Mutating a minibinder against a Macrostomum lignano protein-disulfide reductase

Target sequence (possibly one domain of the protein): MSAKITPLSLTVQDKARNVHKGSDVFKGKKIMLYFSAHWCPPCRTFTPALALFYEEAKASHPNLECVFVSCDRDEASMLSYFNESHGDYYVLPFNSEERTGLAKQYQVSGIPCLIVVDEEGKVLKPNAREDVQKGNFAAINQW

Starting minibinder, 86 residues: GRRRRRFDAEEFIEQFLPYFRNYYERRRRERGLSDEEVNEDLTRKMRALFRRYVRAYDDYDDEVEEATFTYDGRTDTLTIRYRYAN

Folding the sequences together gives this model.
Amino acid sequence: MSAKITPLSLTVQDKARNVHKGSDVFKGKKIMLYFSAHWCPPCRTFTPALALFYEEAKASHPNLECVFVSCDRDEASMLSYFNESHGDYYVLPFNSEERTGLAKQYQVSGIPCLIVVDEEGKVLKPNAREDVQKGNFAAINQW
Amino acid sequence: GRRRRRFDAEEFIEQFLPYFRNYYERRRRERGLSDEEVNEDLTRKMRALFRRYVRAYDDYDDEVEEATFTYDGRTDTLTIRYRYAN
């Protein structure tokens, strides 16, 4: 395993196509790392729930962030999916080495996968999908 | 090739009922909201969820428009009323 990938070390994009350094946007945050792809049918049903969860949760939990880590096969598919189905959060650029590096680091074996980490990449919640699916915003305090 | 299918409201309700229940219960705890106000808010917030759900599943045959969502906490029942775009 090479050097550890942390949210602080990432470069991410938002929906407006602005590029952000993780050190600017993830300090002091709980970050949902969301591994997903449009070709994956369970992902297509989970992503709308995550988008709504994020939008509602940000009001009471401004320390919550989310990064879409795409497993899509080409950039056009990733961006279309991000723009149409995801919440107003971040995505790793398609050509980023961290896309595959994060999946390896956290031993992601299937998608959708939702892992909550702190700014240094320490796992706070290994699987948060159920909390999101149930709209359980109080769970964020326990992550 | 794409395959088109109609929106299945029962499938949507089964998947999202726990979310709607928790959303309704949380909003009821907020002061000053009546059940009617909570359900109007539910409809506004859940339309975005609904549109994303339909768009994420781009093999639906007819686009569903104008969905309203009502959760009755006494019966734990979610009702969705919708129409198809022609």

The site on the reductase centred on a helical stretch carrying Arg44, Thr45, Pro48, Ala49, Leu52, Glu55 and Glu56. It was flanked by His38, Glu84 to Gly87, and Gln133 to Phe137. The binder met it with two helices and the loop after the second. All structures and binding outcomes here were computed, not measured. Each candidate was made from the working design, the best so far, and compared with it.

The first candidate, F16S, was predicted to impair binding. Phe16, in the binder's first helix, had rested against target Ala49. With serine the complex could not be modelled reliably, so the new contacts were unknown, though losing a large nonpolar surface was a plausible cause.

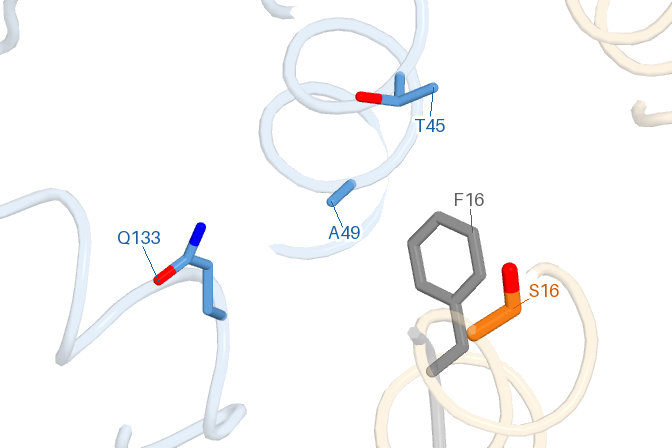
F16S near target Thr45, Ala49 and Gln133, with the old side chain gray, the new one orange and target residues blue. Here and below, any dashes link polar atoms that lie close in one sampled model; the discussion ignores those that don't recur across predictions.

Y19D reduced predicted binding. Tyr19, a turn further along, had lain against target Leu52, Lys134, Gly135 and Phe137. Aspartate gave no dependable placement of the binder, perhaps because a short, charged side chain is costly to bury on such a largely nonpolar patch.

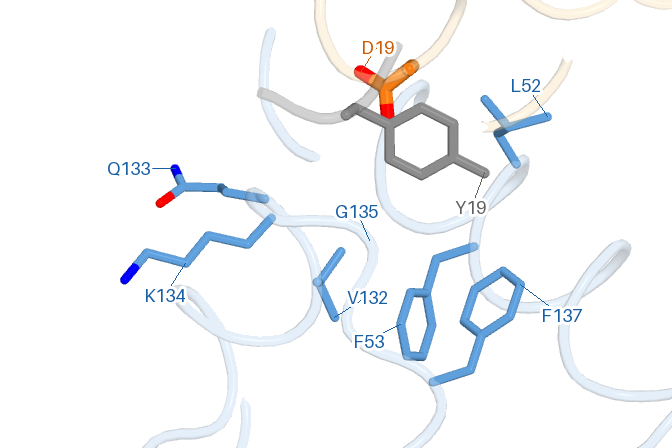
Y19D with target Leu52, Phe53, Val132 to Gly135 and Phe137.

F16L came out behind in the prediction. Leucine kept the hydrophobic character of the phenylalanine that had touched target Ala49, but the binding mode was uncertain. Together with the serine result, this suggested that ring size or shape mattered.

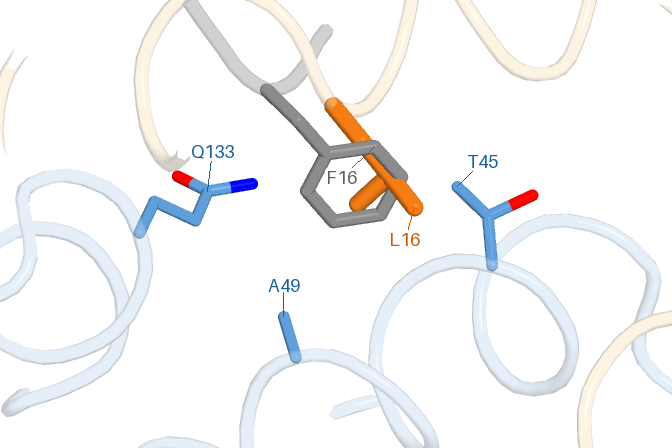
F16L beside target Thr45, Ala49 and Gln133.

Y19I improved predicted binding and was kept. Isoleucine gave up tyrosine's contacts and leaned on target Gln133. Binder Phe20 and Tyr23 now reached target Leu52, binder Phe16 moved from Ala49 to Thr45, and binder Tyr53 lost Thr45 and Pro48. A compact side chain that stayed nonpolar, unlike aspartate, may have let the neighbouring rings settle onto Leu52.

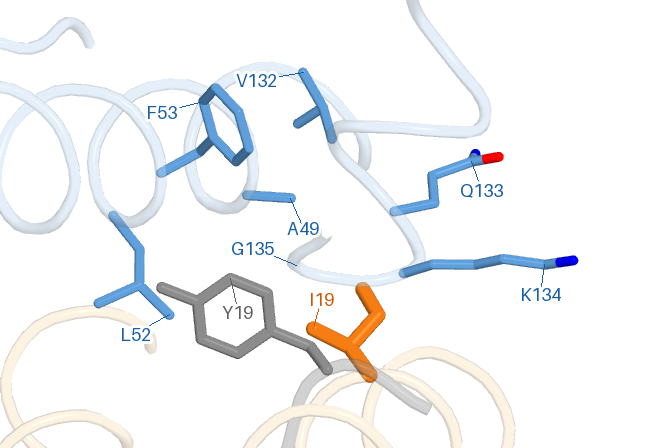
Y19I among target Ala49, Leu52, Phe53 and Val132 to Gly135.

With R52A, predicted binding was reduced. Arg52, in the binder's second helix, had packed against target Pro48, Ala51 and Ser85 and formed a salt bridge with Glu55. Alanine has neither the reach nor the charge for that job, and no trustworthy arrangement of the complex emerged.

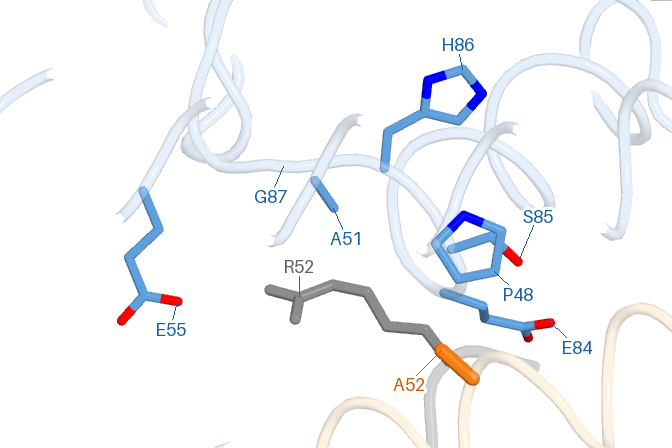
R52A facing target Pro48, Ala51, Glu55 and Glu84 to Gly87.

Y57N came out ahead in the prediction and entered the working design. In the loop after the second helix, both residues packed against target Arg44. The gains were nearby: binder Tyr53 recovered Thr45 and Pro48, and binder Asp58 hydrogen-bonded to target His38. The smaller residue probably let this segment sit more snugly.

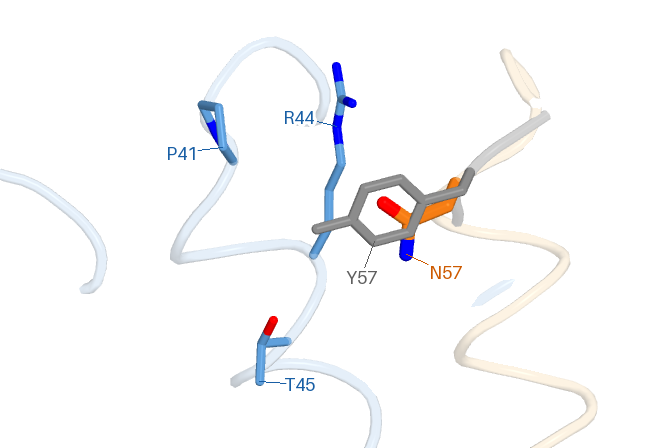
Y57N next to target Pro41, Arg44 and Thr45.

R26I + Y53W was predicted to impair binding substantially. Ile26, in the first helix, touched target Phe137 as arginine had. Trp53, in the second, kept Pro48 but lost Thr45. Binder Ala56 gained a backbone hydrogen bond to target Arg44, while binder Asn57 and Asp58 lost Arg44 and His38, respectively. The larger ring might have displaced the loop, but neither mutation was tested alone.

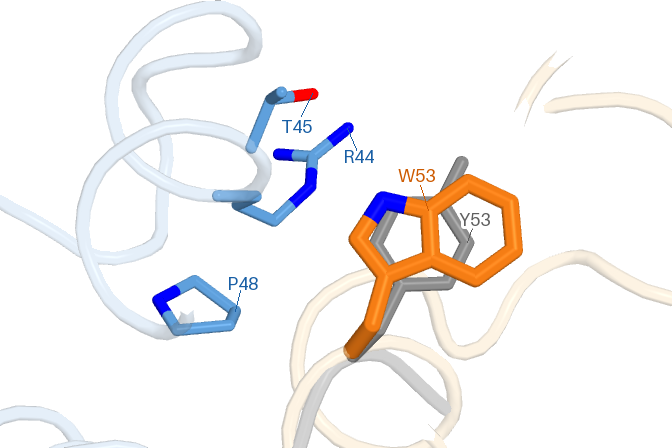
Y53W, one mutation of the pair, with target Arg44, Thr45 and Pro48.

K45H + A56Q, both in the second helix, reduced predicted binding. Lys45 had lain along target Leu52 and Glu56 and made a salt bridge with the latter, whereas histidine only grazed them. Ala56 had touched target Arg44 and hydrogen-bonded through its backbone to His38 and Ser85. Glutamine lost that backbone bond to Ser85 but added packing on Pro48 and Ser85 and hydrogen bonds to Ser85 and the Arg44 backbone. The lost salt bridge and crowding at 56 were both possible causes.

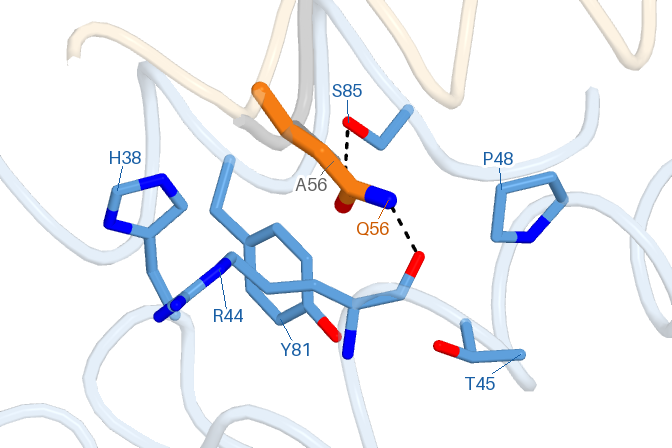
A56Q, one mutation of the pair, among target His38, Arg44, Thr45, Pro48, Tyr81 and Ser85.

R27Y was predicted to improve binding and was carried forward. Arg27, in the first helix, had by now only brushed target Glu56, whereas tyrosine hydrogen-bonded to it. A stiffer side chain presenting a hydroxyl apparently served this carboxylate better than a flexible, poorly engaged charge.

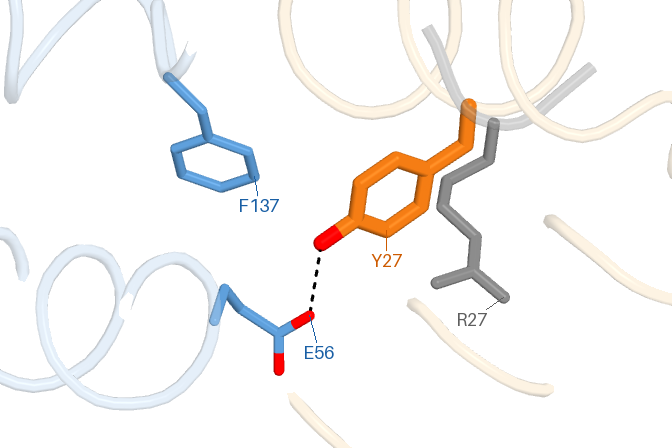
R27Y with target Glu56 and Phe137.

A56V came out far behind in the prediction. Valine added packing on target Pro48, Tyr81 and Ser85, but the backbone hydrogen bond to Ser85 disappeared. Binder Arg52, Tyr53 and Arg55 also lost contacts with target His86, Thr45 and Glu84, respectively. The extra bulk seemed to wedge the helix end out of position.

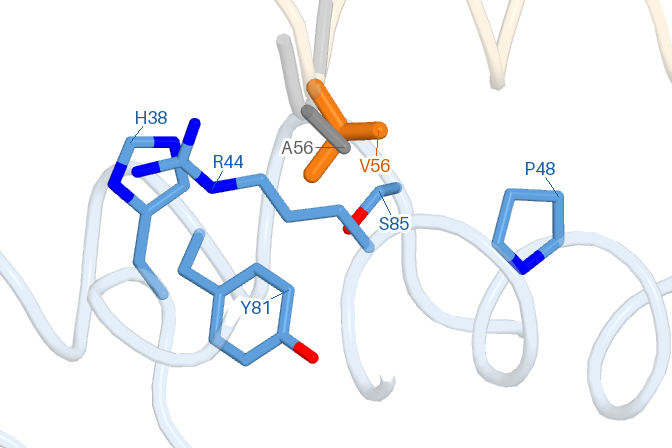
A56V among target His38, Arg44, Pro48, Tyr81 and Ser85.

Predicted binding was sharply reduced by R52F. Phenylalanine preserved the packing on target Pro48, Ala51 and Ser85 and removed a close approach to the like charge of Lys15. However, the salt bridge with Glu55 and the hydrogen bonds to Ser85 and the His86 backbone were gone. Filling the space was apparently no substitute for arginine's polar interactions.

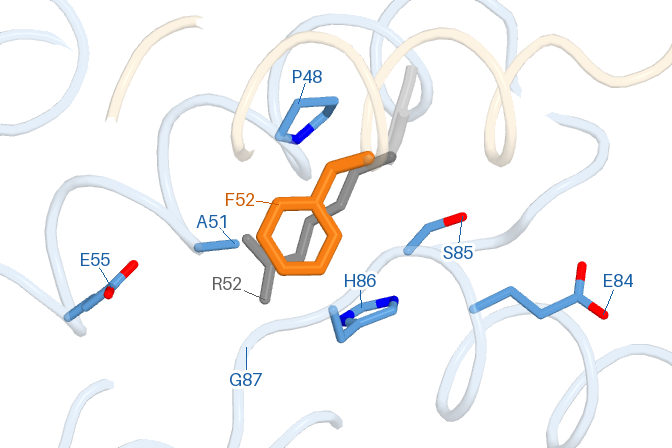
R52F facing target Pro48, Ala51, Glu55 and Glu84 to Gly87.

R31Q + D58Q was predicted to impair binding. Arg31, in the first helix, had formed a salt bridge with target Glu56, and Asp58 had hydrogen-bonded to His38. Neither glutamine held a lasting contact. Binder Asp59 also lost its salt bridge with target Arg44, although binder Ala56 and Asn57 gained hydrogen bonds to that residue. Either neutralised charge could have been responsible.

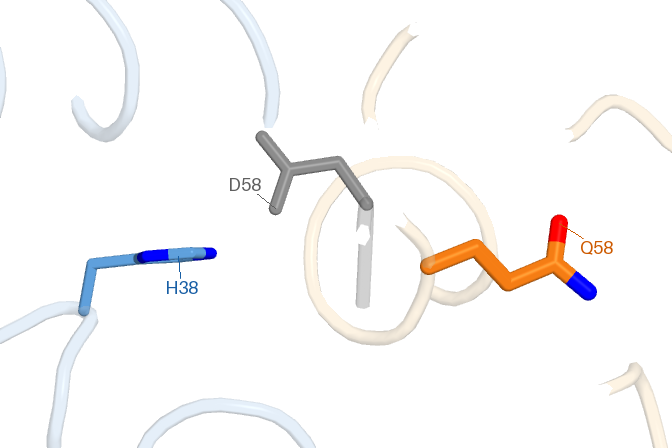
D58Q, one mutation of the pair, beside target His38.

R26L came out behind in the prediction. In this working design, Arg26 hydrogen-bonded to target Asn136 and the Gly135 backbone. Leucine packed on Phe137 instead, and the distant binder Asp58 and Asp59 lost their links to His38 and Arg44. As the isoleucine pair had hinted, this target loop seemed to prefer a hydrogen-bond donor.

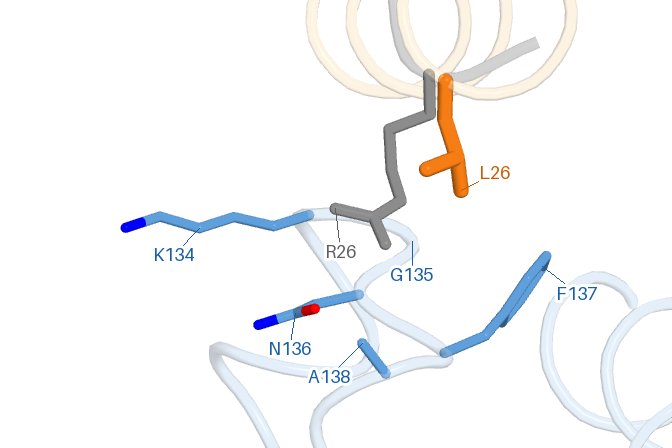
R26L along the target segment from Lys134 to Ala138.

K45Y greatly reduced predicted binding. Tyrosine still lay against target Leu52 and Glu56 but could not replace lysine's salt bridge. Binder Phe20 also came off Leu52, and binder Arg52 lost its bond to His86. The missing charge was the likely cause, perhaps compounded by the ring's bulk.

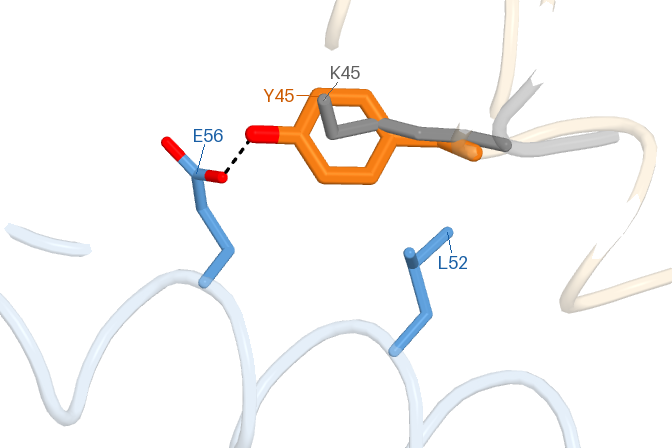
K45Y against target Leu52 and Glu56.

F16Y + E66L improved predicted binding, and both were kept. Tyr16 retained phenylalanine's packing on target Thr45 and added a hydrogen bond to its backbone, while binder Arg55 gained one to the Glu84 backbone. Position 66, in a binder strand, made no stable target contact before or after. A ring with an added hydroxyl fitted the earlier results at 16, but an effect of Leu66 on the binder's fold could not be excluded.

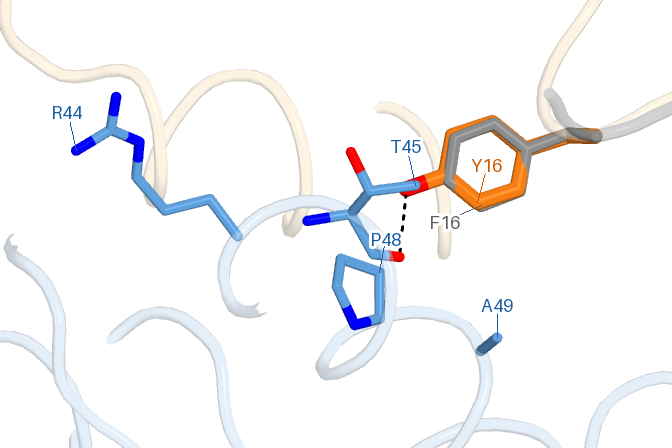
F16Y, one mutation of the pair, with target Arg44, Thr45, Pro48 and Ala49.

A56V, tried on this updated working design, was predicted to impair binding. Valine added contacts with target Tyr81 and Ser85, but again the backbone bond to Ser85 and binder Arg52's bond to His86 were lost. The repeat supported the idea that there was little room here.

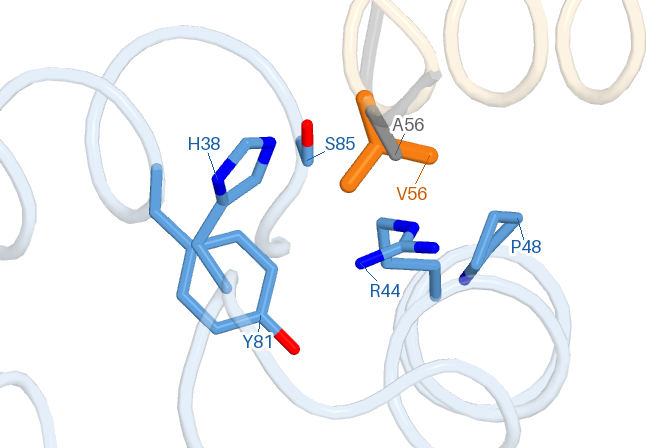
A56V in the updated design, near target His38, Arg44, Pro48, Tyr81 and Ser85.

With K45L, predicted binding was reduced. Leucine kept the packing on target Leu52 and Glu56 without the salt bridge, and binder Tyr16, Arg55 and Asp58 each lost a contact. Histidine, tyrosine and leucine had all given up the same ion pair, which pointed to lysine's charge as the important feature.

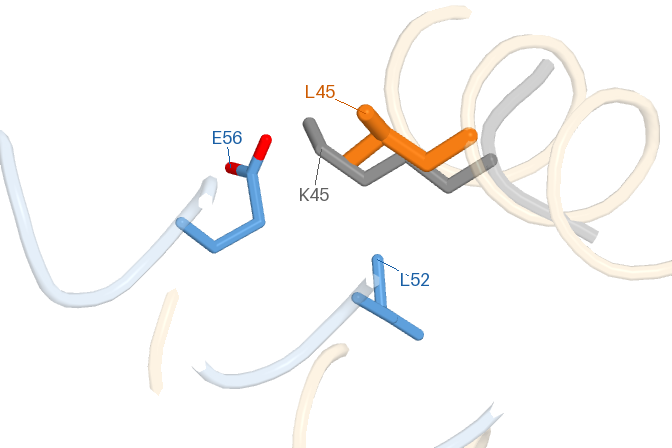
K45L against target Leu52 and Glu56.

The best design overall carried F16Y + Y19I + R27Y + Y57N + E66L. It came out far ahead of the start in the prediction, with a confidently modelled interface.

Final sequence: GRRRRRFDAEEFIEQYLPIFRNYYERYRRERGLSDEEVNEDLTRKMRALFRRYVRANDDYDDEVELATFTYDGRTDTLTIRYRYAN

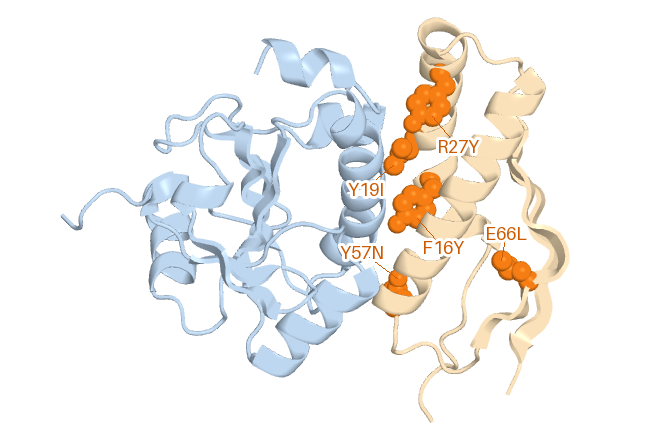
The final complex, with the target pale blue, the binder pale orange and side chains that differ from the start as orange spheres.

For this target, the predictions favored a nonpolar centre with well-placed polar groups around it. Binder Phe20, Tyr23 and Leu49 covered target Leu52, with compact Ile19 alongside at Gln133. Position 16 did best with an aromatic ring against Thr45, ending as tyrosine. Target Glu56 was met by the binder's positive Lys45 and Arg31 and the hydroxyl of Tyr27. Binder Arg52 supplied both packing on Pro48 and a salt bridge to Glu55, and binder Arg26 donated hydrogen bonds to the backbone around Gly135. Near target His38, Arg44 and Ser85, the favored binder arrangement was a small Ala56 followed by polar Asn57 and Asp58.

The predictions argued against serine or leucine at binder position 16, a negative charge at 19, extra bulk at 56, and uncharged replacements at 26, 45 or 52. Keeping or adding packing repeatedly failed to make up for a lost salt bridge or hydrogen bond.